The target was an AlpA-family transcriptional regulator from Neisseriaceae: MKQSETNDELLTPEDVAKMLCLSKRTVLERYAIRPDFPGRIAISKRKFWWKRSEVMIWLERNKEKRAAT

The starting binder was an antibody Fv: VH: QVHLVQSGAEVKKPGASVKVSCKASGYTSTNYTMHWVRQAPGQRLEWMGWIEHKDDIERYSQKFQDRVTITRDTSASTAYMELSSLRSEDTAVYYCALRIWDILYPEEVIWGQGTMVTVSS VL: DIVMTQSPDSLAVSLGERATINCKSSQNLLDPIFNRNDLAWYQQKPGQPPKLLFYWASNRASGVPDRFSGSGSGTDFTLTISSLQAEDVAVYYCHQYFSGDPTFGGGTKVEIK

Predicted starting complex, target first:
Amino acid sequence: MKQSETNDELLTPEDVAKMLCLSKRTVLERYAIRPDFPGRIAISKRKFWWKRSEVMIWLERNKEKRAAT
Amino acid sequence: QVHLVQSGAEVKKPGASVKVSCKASGYTSTNYTMHWVRQAPGQRLEWMGWIEHKDDIERYSQKFQDRVTITRDTSASTAYMELSSLRSEDTAVYYCALRIWDILYPEEVIWGQGTMVTVSS
Amino acid sequence: DIVMTQSPDSLAVSLGERATINCKSSQNLLDPIFNRNDLAWYQQKPGQPPKLLFYWASNRASGVPDRFSGSGSGTDFTLTISSLQAEDVAVYYCHQYFSGDPTFGGGTKVEIK
């Protein structure tokens, strides 16, 4: 799937959970709180999203750099 | 180089509150969590909570959640921990610790010098 | 909460000899996305804040001497000092940052025999 230069899909916590094959709780409690995870777009403490392109970049960077050290 | 300076020692009576400050200097990144950890004399380290910069999410230890409040002032590069309803068993050294999360490099943890809080019965 | 159990509680070792500290977690600490153990080791000397020795179980923090090594995976972890020096007298803590409230082990006091 190509990333669109004109549009960036907004992902709910459930969408991210599906993408990562994790529970919504695990996404929120283990990964979304990491400082390197994308900043959220929030209307309130309970209503927020992430840009899909940023989540994908975060995932790829972490997986590609695992062997470094 | 990152440096954390905590407010000075405090003596409190049971039932009072204490607010400890932790000022960060030499740090320009926002990819960190600020933790608060205490240590009673001769005892193990005990995590109290943290606040993260990115989304201003705070989390508290189950043990302390009813009595602790963690805040920060981004303009002053300062974090605060307030513990209310003090008891004699809250006598401890209180540390702030800044955990830097870097996807490409080793994680780094910077500790403050500690703040002694004495609760005299 | 993930319970961290250290053994032994204290350890007396002759200068130049090996010191071995064990840490067991009540849950697997291996991150399923990044395949890293969210386990740290700290050294603490009297009147001082803790000093980070290892993160991700085996990754050496800056300024930590080569005689220190961290190993293990899953639920069982080890900190080894291959040749104990006088300056290594301290309390050592394992610490998990995998899930829930981050927790510390009870500590292992290392002394010179």
């Amino acid at each position: 799937m190509k990333q669109s230069e004109t549009n960036d899909e907004l992902l709910t916590p459930e969408d991210v959970a599906k993408m990562l094959c994790l529970s919504k709780r695990t996404v929120l409690e283990r990964y979304a709180i990491r400082p390197d995870f994308p900043g959220r777009i929030a209307i309130s403490k309970r209503k927020f999203w992430w840009k899909r392109s940023e989540v994908m970049i975060w995932l790829e960077r972490n997986k590609e750099k695992r062997a470094a050290t | 180089q990152v440096h954390l300076v905590q407010s000075g020692a405090e003596v409190k009576k049971p039932g009072a509150s204490v607010k400890v400050s932790c000022k960060a200097s030499g740090y320009t990144s926002t990819n960190y969590t600020m933790h608060w950890v205490r240590q009673a004399p001769g005892q193990r380290l005990e995590w109290m909570g943290w606040i993260e910069h990115k989304d201003d999410i705070e989390r508290y230890s189950q043990k302390f959640q009813d009595r602790v409040t963690i805040t920060r002032d981004t303009s002053a590069s300062t974090a605060y921990m307030e513990l209310s309803s003090l008891r004699s068993e809250d006598t401890a050294v209180y540390y702030c610790a800044l955990r830097i999360w870097d996807i490409l490099y080793p994680e780094e943890v910077i500790w403050g010098q500690g703040t002694m809080v004495t609760v005299s019965s | 909460d993930i319970v961290m159990t250290q053994s032994p509680d204290s350890l007396a070792v002759s200068l130049g000899e090996r010191a071995t500290i064990n840490c067991k977690s009540s849950q697997n600490l291996l991150d399923p996305i990044f395949n890293r153990n969210d386990l740290a080791w700290y050294q603490q000397k009297p009147g001082q804040p803790p000093k980070l020795l290892f993160y991700w179980a085996s990754n050496r923090a800056s300024g930590v001497p080569d005689r220190f090594s961290g190993s293990g995976s899953g639920t069982d972890f080890t900190l080894t000092i291959s040749s104990l020096q006088a300056e290594d007298v301290a309390v050592y803590y394992c610490h998990q940052y995998f899930s829930g409230d981050p927790t510390f082990g009870g500590g292992t006091k290392v002394e010179i025999k």

The site centered on the target's helical Arg30, Tyr31 and Ile33, the following loop at Arg34 and Pro35, and a helix bearing Trp58 and Asn62. Numbering is sequential along each chain; antibody residues are marked heavy or light, and unmarked residues belong to the target. All structures and outcomes came from prediction, and binding was never measured.

## Candidate 1

The first candidate combined heavy Asn31Tyr/Asp55Glu with light Asp31Arg/Asn35Ser. Heavy Asn31 had touched Pro35 and heavy Asp55 had bonded to the Arg40 backbone, while light Asp31 engaged Arg30 and Tyr31. The set was predicted to be severely damaging. No reliable complex emerged, perhaps because a salt bridge to Arg30 became a repulsion.

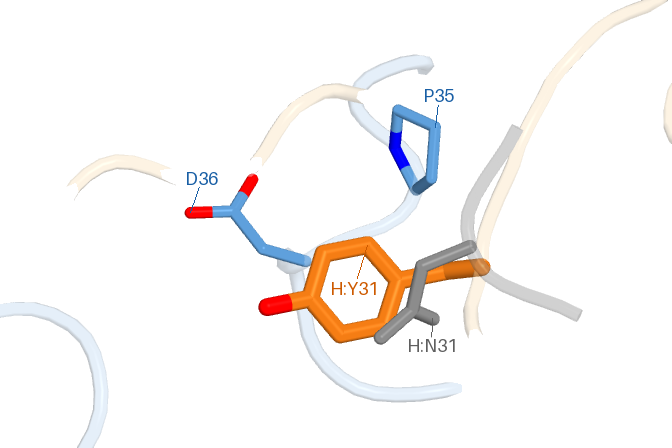
Heavy Asn31Tyr near Pro35 and Asp36, with the old side chain gray, the new one orange and target residues blue. The close-ups each come from a single predicted structure, whose polar contacts are dashed; the text goes by what most predictions agree on, which may be fewer bonds.

## Candidate 2

Heavy Ile103Gly/Leu104Tyr accompanied light Asn59Thr/Phe98Trp. Heavy Ile103 had rested on Arg61 and Asn62, and light Phe98 on Arg30; the others were peripheral. Predicted affinity decreased sharply. The placement was uncertain, but glycine would have surrendered the isoleucine's packing.

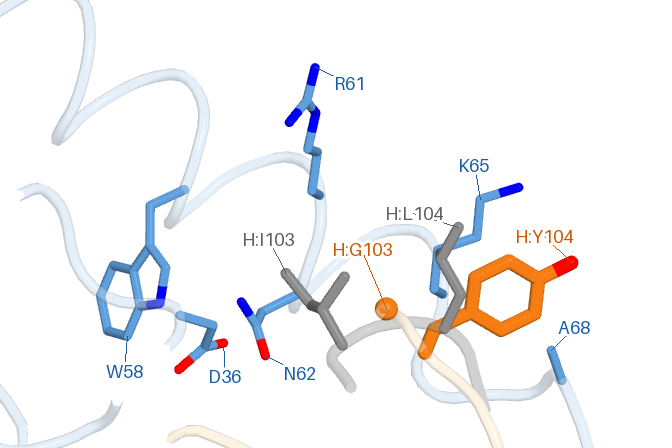
Heavy Ile103Gly/Leu104Tyr, overlaid on the baseline pose near Arg61, Asn62 and Lys65.

## Candidate 3

Heavy Asn31Asp/Lys54Met/Ile103Thr and light Arg36Ala altered contacts with Pro35, the Ala32 backbone, Arg61 and Asn62, and removed a positive charge near Arg34. They were predicted to impair binding greatly, leaving no dependable model. Methionine's inability to repeat the lysine's hydrogen bond may have contributed.

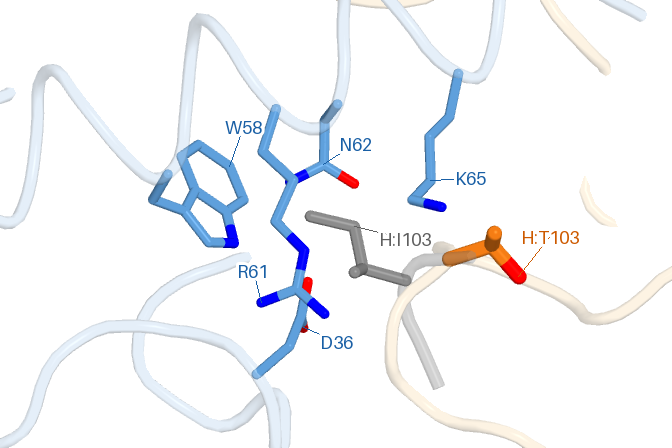
Heavy Ile103Thr near Arg61 and Asn62.

## Candidate 4

Heavy Asp55Gly joined light Pro32Lys/Phe34Tyr. The aspartate had bonded to Arg40, the proline grazed Tyr31, and the phenylalanine lay against Tyr31, Trp58 and Asn62. The modelled interface deteriorated. With the docking unresolved, no single cause could be assigned.

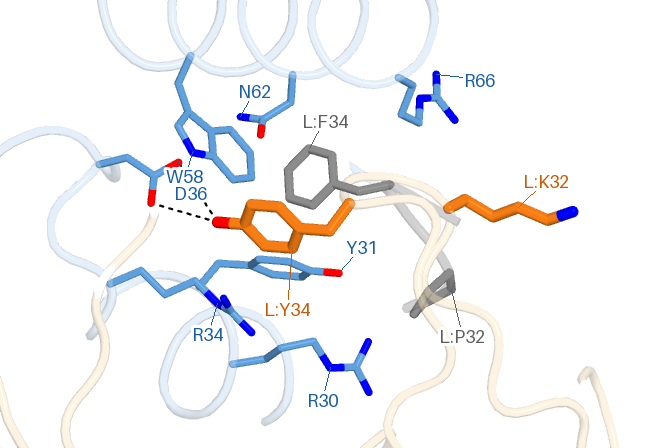
Light Pro32Lys/Phe34Tyr near Tyr31, Trp58 and Asn62.

## Candidate 5

Light Phe34Tyr returned with light Asp38Gln and heavy Tyr32Trp. Light Asp38 had formed a salt bridge with Arg30, whereas heavy Tyr32 only brushed Pro35. Predicted affinity decreased, and the pose was unreliable. Neutral glutamine would have forfeited the charge pairing, and the added hydroxyl may have suited the aromatic patch poorly.

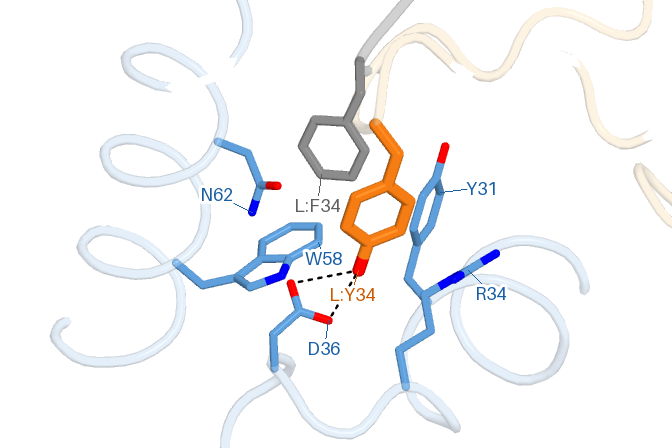
Light Phe34Tyr beside Tyr31 and Trp58.

## Candidate 6

Heavy Arg59Lys and light Ile33Val conservatively changed residues that skimmed Glu29 and packed against Leu22 and Tyr31, respectively. The pair was predicted to be damaging. No trustworthy structure was available to explain why.

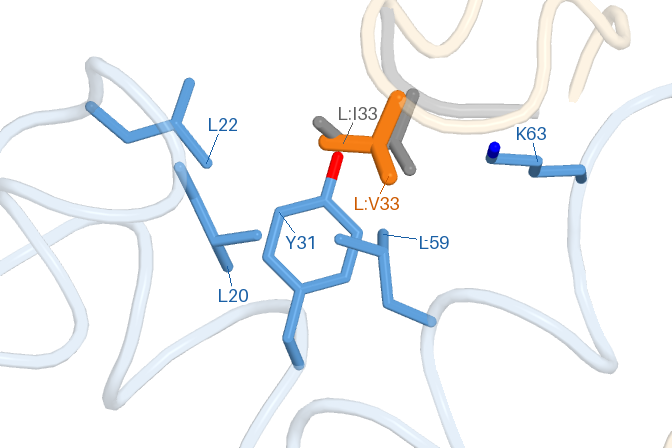
Light Ile33Val near Leu20, Leu22 and Tyr31.

## Candidate 7

Heavy Arg99Gly/Trp101Tyr was combined with light Phe98Tyr/Gly100Ser. The tryptophan had covered Arg34 and Pro35, and the phenylalanine Arg30; the others lacked stable contacts. The modelled interface improved, and this candidate became the baseline.

Heavy Tyr101 hydrogen-bonded to the Arg30 backbone and packed against Ile33 and Arg34. Light Tyr98 preserved its predecessor's contacts, light Ser100 reached Ile33, and heavy Asp102 gained a salt bridge with Arg34, although it also neared the like-charged Asp36. The new polar contacts plausibly helped, but no mutation was isolated.

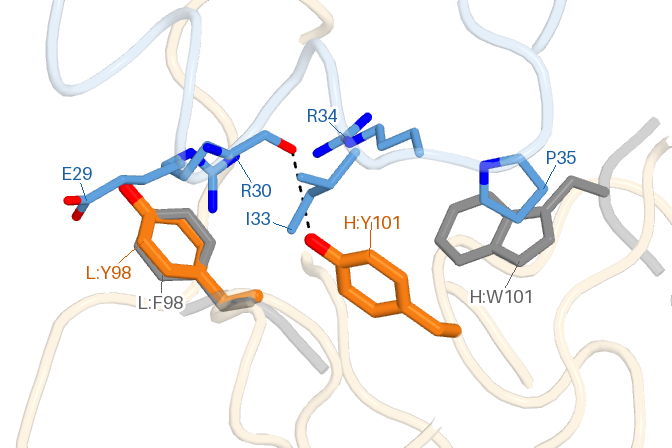
Heavy Trp101Tyr and light Phe98Tyr near Arg30, Ile33 and Arg34, with the old binder overlaid on the new pose.

## Candidate 8

Heavy Lys54Tyr/Leu104Pro/Tyr105Thr replaced the lysine bonded to the Ala32 backbone and residues lying against Asp36 and Lys65. Predicted affinity fell steeply. Although the arrangement was indeterminate, a rigid ring may have fitted poorly where the flexible lysine had reached, and proline may have distorted CDR-H3.

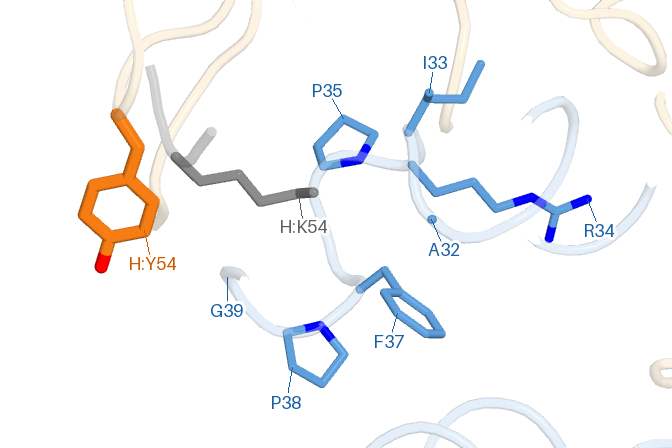
Heavy Lys54Tyr, overlaid on the baseline pose near Ala32, Pro35 and Phe37.

## Candidate 9

Heavy Tyr105Phe and light Asp31Phe/Ser100Ile changed contacts with Lys65 and Ile33, along with the aspartate that now bridged Arg30 and Arg34. This combination was predicted to be highly damaging and gave no credible docking. Losing the acid beside those arginines was a likely contributor.

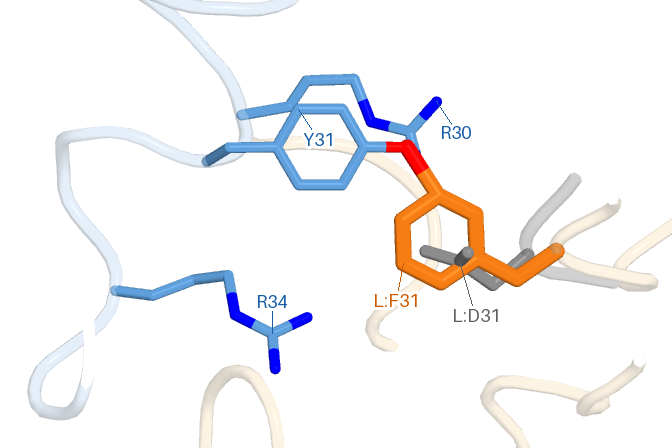
Light Asp31Phe near Arg30, Tyr31 and Arg34.

## Candidate 10

Heavy Trp50Ile/Tyr101Lys and light Phe34Leu/Tyr98Gln removed aromatic rings from Ile33, Arg34, the Tyr31–Trp58 patch and Arg30, respectively. The modelled interface deteriorated markedly. No pose was well supported; the replacements probably could not supply the same broad packing surfaces.

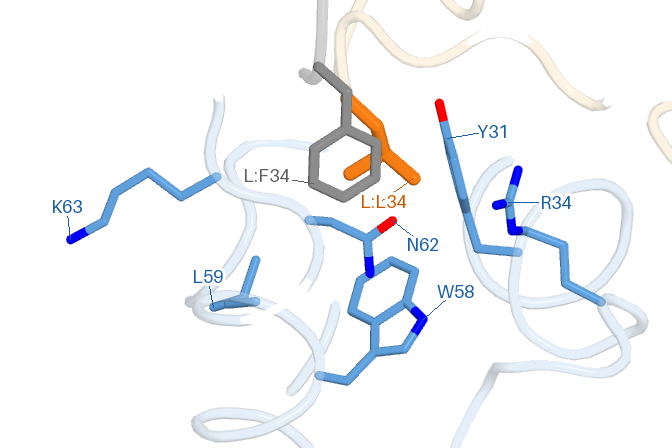
Light Phe34Leu near Tyr31, Trp58 and Leu59.

## Candidate 11

Light Ile33Val reappeared, this time with heavy Ile57Leu. The light isoleucine had touched Leu20, Leu22 and Tyr31, while the heavy one grazed Arg40. The pair was predicted to be advantageous and was carried forward.

Valine kept the same hydrophobic neighbors, and leucine additionally brushed Ile33, changes too subtle to explain the gain clearly. The contrast with candidate 6 suggested that the accompanying mutation or the altered baseline mattered.

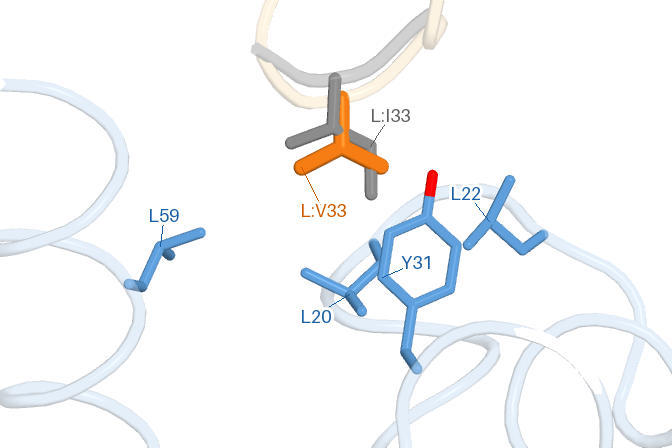
Light Ile33Val against Leu20, Leu22 and Tyr31.

## Candidate 12

Heavy Arg59His/Tyr101Asp accompanied light Asn59Phe/Tyr98Ser. Both tyrosines had engaged Arg30, light Asn59 had bonded to the backbone of Arg66 and Ala68, and heavy Arg59 had no regular partner. The mutations were predicted to impair binding severely. The structure remained unsettled, but small polar residues presumably could not replace the rings' packing.

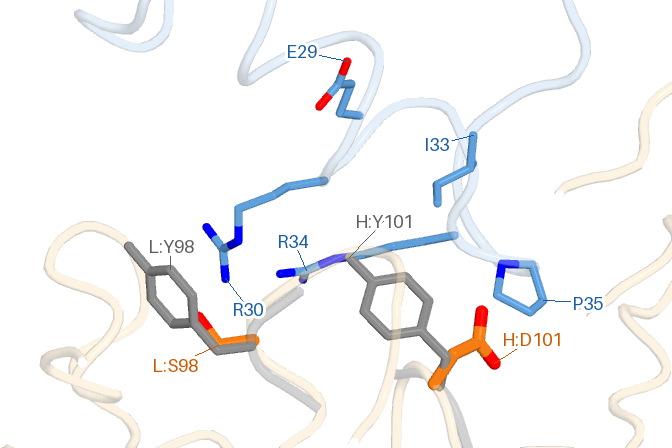
Heavy Tyr101Asp and light Tyr98Ser, overlaid on the baseline pose near Arg30, Ile33 and Arg34.

## Candidate 13

Heavy Met34Val/Glu52Gln and light Asp101Ser changed residues without persistent target contacts. They were predicted to be tolerated, with essentially no change, and the baseline stood. Heavy Gln52 bonded to the Ile33 backbone and heavy Leu57 packed against Ile33, evidently without net benefit.

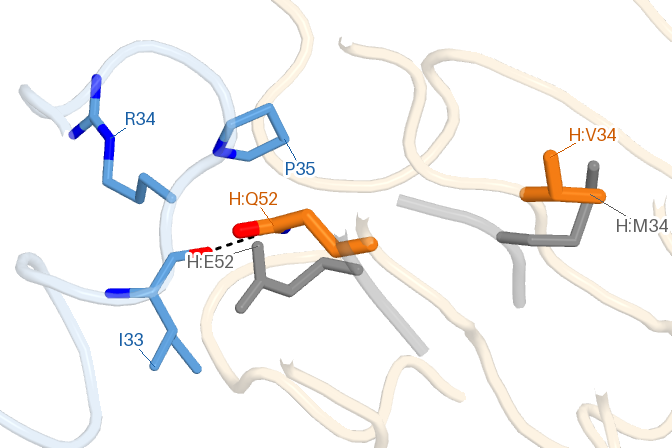
Heavy Met34Val/Glu52Gln, shown with Ile33, Arg34 and Pro35.

## Candidate 14

Heavy Glu52Gln/Glu108Pro and light Asn35Gln/Asp101Ser likewise altered positions that did not steadily touch the target. Predicted affinity increased, establishing a new baseline.

The Ile33 contacts of candidate 13 recurred, so they alone could not explain the gain. Heavy Asp102 no longer crowded Asp36, although heavy Tyr101 lost its Ile33 packing and light Arg36 a hydrogen bond to Asn62. Heavy Pro108 or light Gln35 may have helped indirectly by shaping the loops.

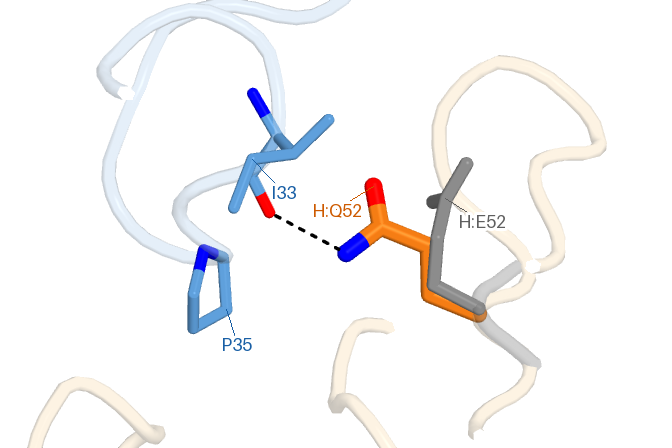
Heavy Glu52Gln near Ile33 and Pro35.

## Candidate 15

Heavy Ser29Phe/Met34Val and light Leu30Phe replaced further residues with no lasting target contact. The set was predicted to improve binding and was retained.

The new side chains also stayed off the target. However, heavy Asn31 and heavy Tyr101 gained packing against Asp36, and heavy Gln52 against Pro35, while heavy-chain hydrogen bonds to Pro35 and Arg40 and a contact with Gly39 disappeared. The mutations may have repositioned the loops from within.

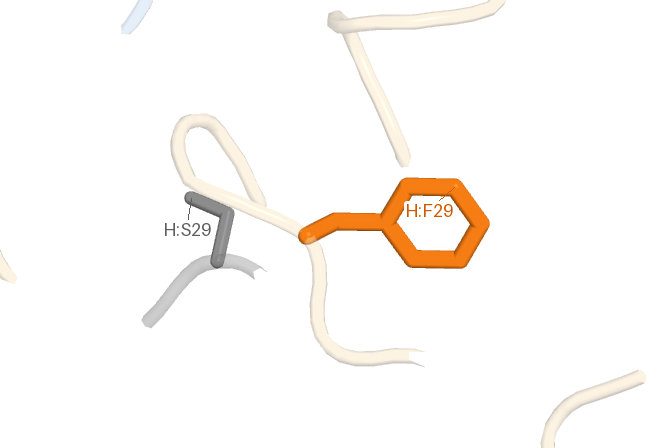
Heavy Ser29Phe, with the old binder overlaid on the new pose and no target residue close enough to draw.

## Candidate 16

Light Arg36Tyr/Tyr97Gly replaced an arginine bonded to the Asn62 backbone and a tyrosine that skimmed Arg66. Predicted affinity decreased. Light Tyr36 hydrogen-bonded to Arg30 and Arg34 and touched Arg66, but the binder shifted, and heavy Leu104 lost Glu64 and Arg66. Those losses apparently outweighed the new bonds.

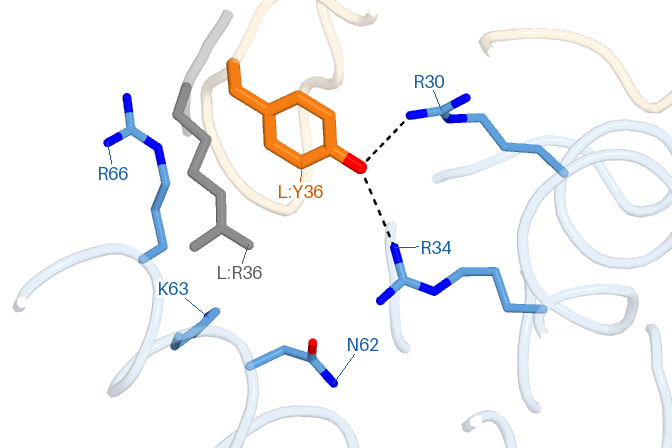
Light Arg36Tyr near Arg30, Arg34, Asn62 and Arg66.

## Candidate 17

Heavy Tyr32Phe/Arg59Leu and light Ser100His changed marginal contacts with Pro35, Ile33 and Glu29. The modelled interface deteriorated greatly. Light His100 packed against Glu29, but the binder moved, separating heavy Asn31 from Pro35 and Asp36, and heavy Gln52 from Pro35. The bulkier histidine may have driven this displacement.

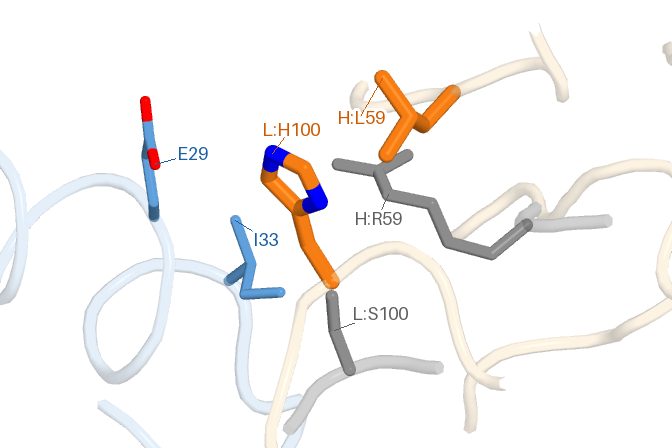
Light Ser100His and heavy Arg59Leu near Glu29 and Ile33.

## What the predictions favored

Candidate 15 was the best design, with a confidently modelled interface and predicted binding far better than at the start. It accumulated the mutations of candidates 7, 11, 14 and 15: VH: QVHLVQSGAEVKKPGASVKVSCKASGYTFTNYTVHWVRQAPGQRLEWMGWIQHKDDLERYSQKFQDRVTITRDTSASTAYMELSSLRSEDTAVYYCALGIYDILYPEPVIWGQGTMVTVSS VL: DIVMTQSPDSLAVSLGERATINCKSSQNLFDPVFQRNDLAWYQQKPGQPPKLLFYWASNRASGVPDRFSGSGSGTDFTLTISSLQAEDVAVYYCHQYYSSSPTFGGGTKVEIK

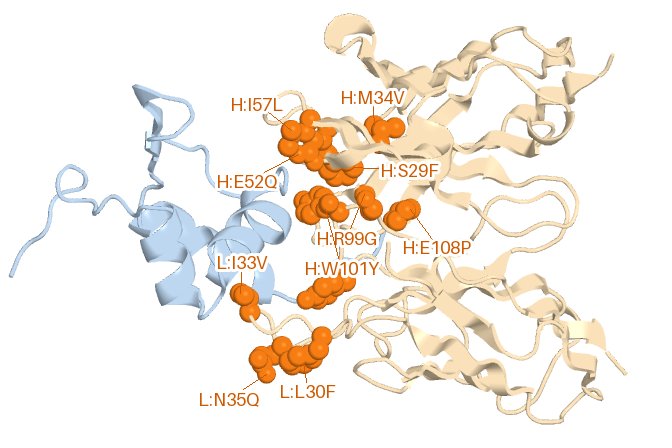
The final complex, with the target pale blue, the binder pale orange and side chains that differ from the start as orange spheres.

The predictions favored acids at light 31 and 38 to pair with Arg30, and tyrosine at light 98 to cover it. The patch around Leu20, Leu22, Tyr31 and Trp58 suited hydrophobic partners, namely light Val33 and light Phe34. Along Ala32–Phe37, heavy Trp50, heavy Leu57, heavy Asn31 and heavy Tyr101 supplied packing, while heavy Gln52 and heavy Lys54 offered hydrogen-bond donors to the backbone.

Toward the target's C-terminus, light Arg36 bonded to the Asn62 backbone. Arg66 was enclosed by heavy Leu104, heavy Tyr105, light Tyr55 and light Trp56, and formed a salt bridge with heavy Glu107.

Because mutations came in groups, these preferences remained inferences. The predictions disfavored sets that removed the acids facing Arg30, stripped central aromatic rings, replaced heavy Lys54, or gained a local contact at the cost of the established pose.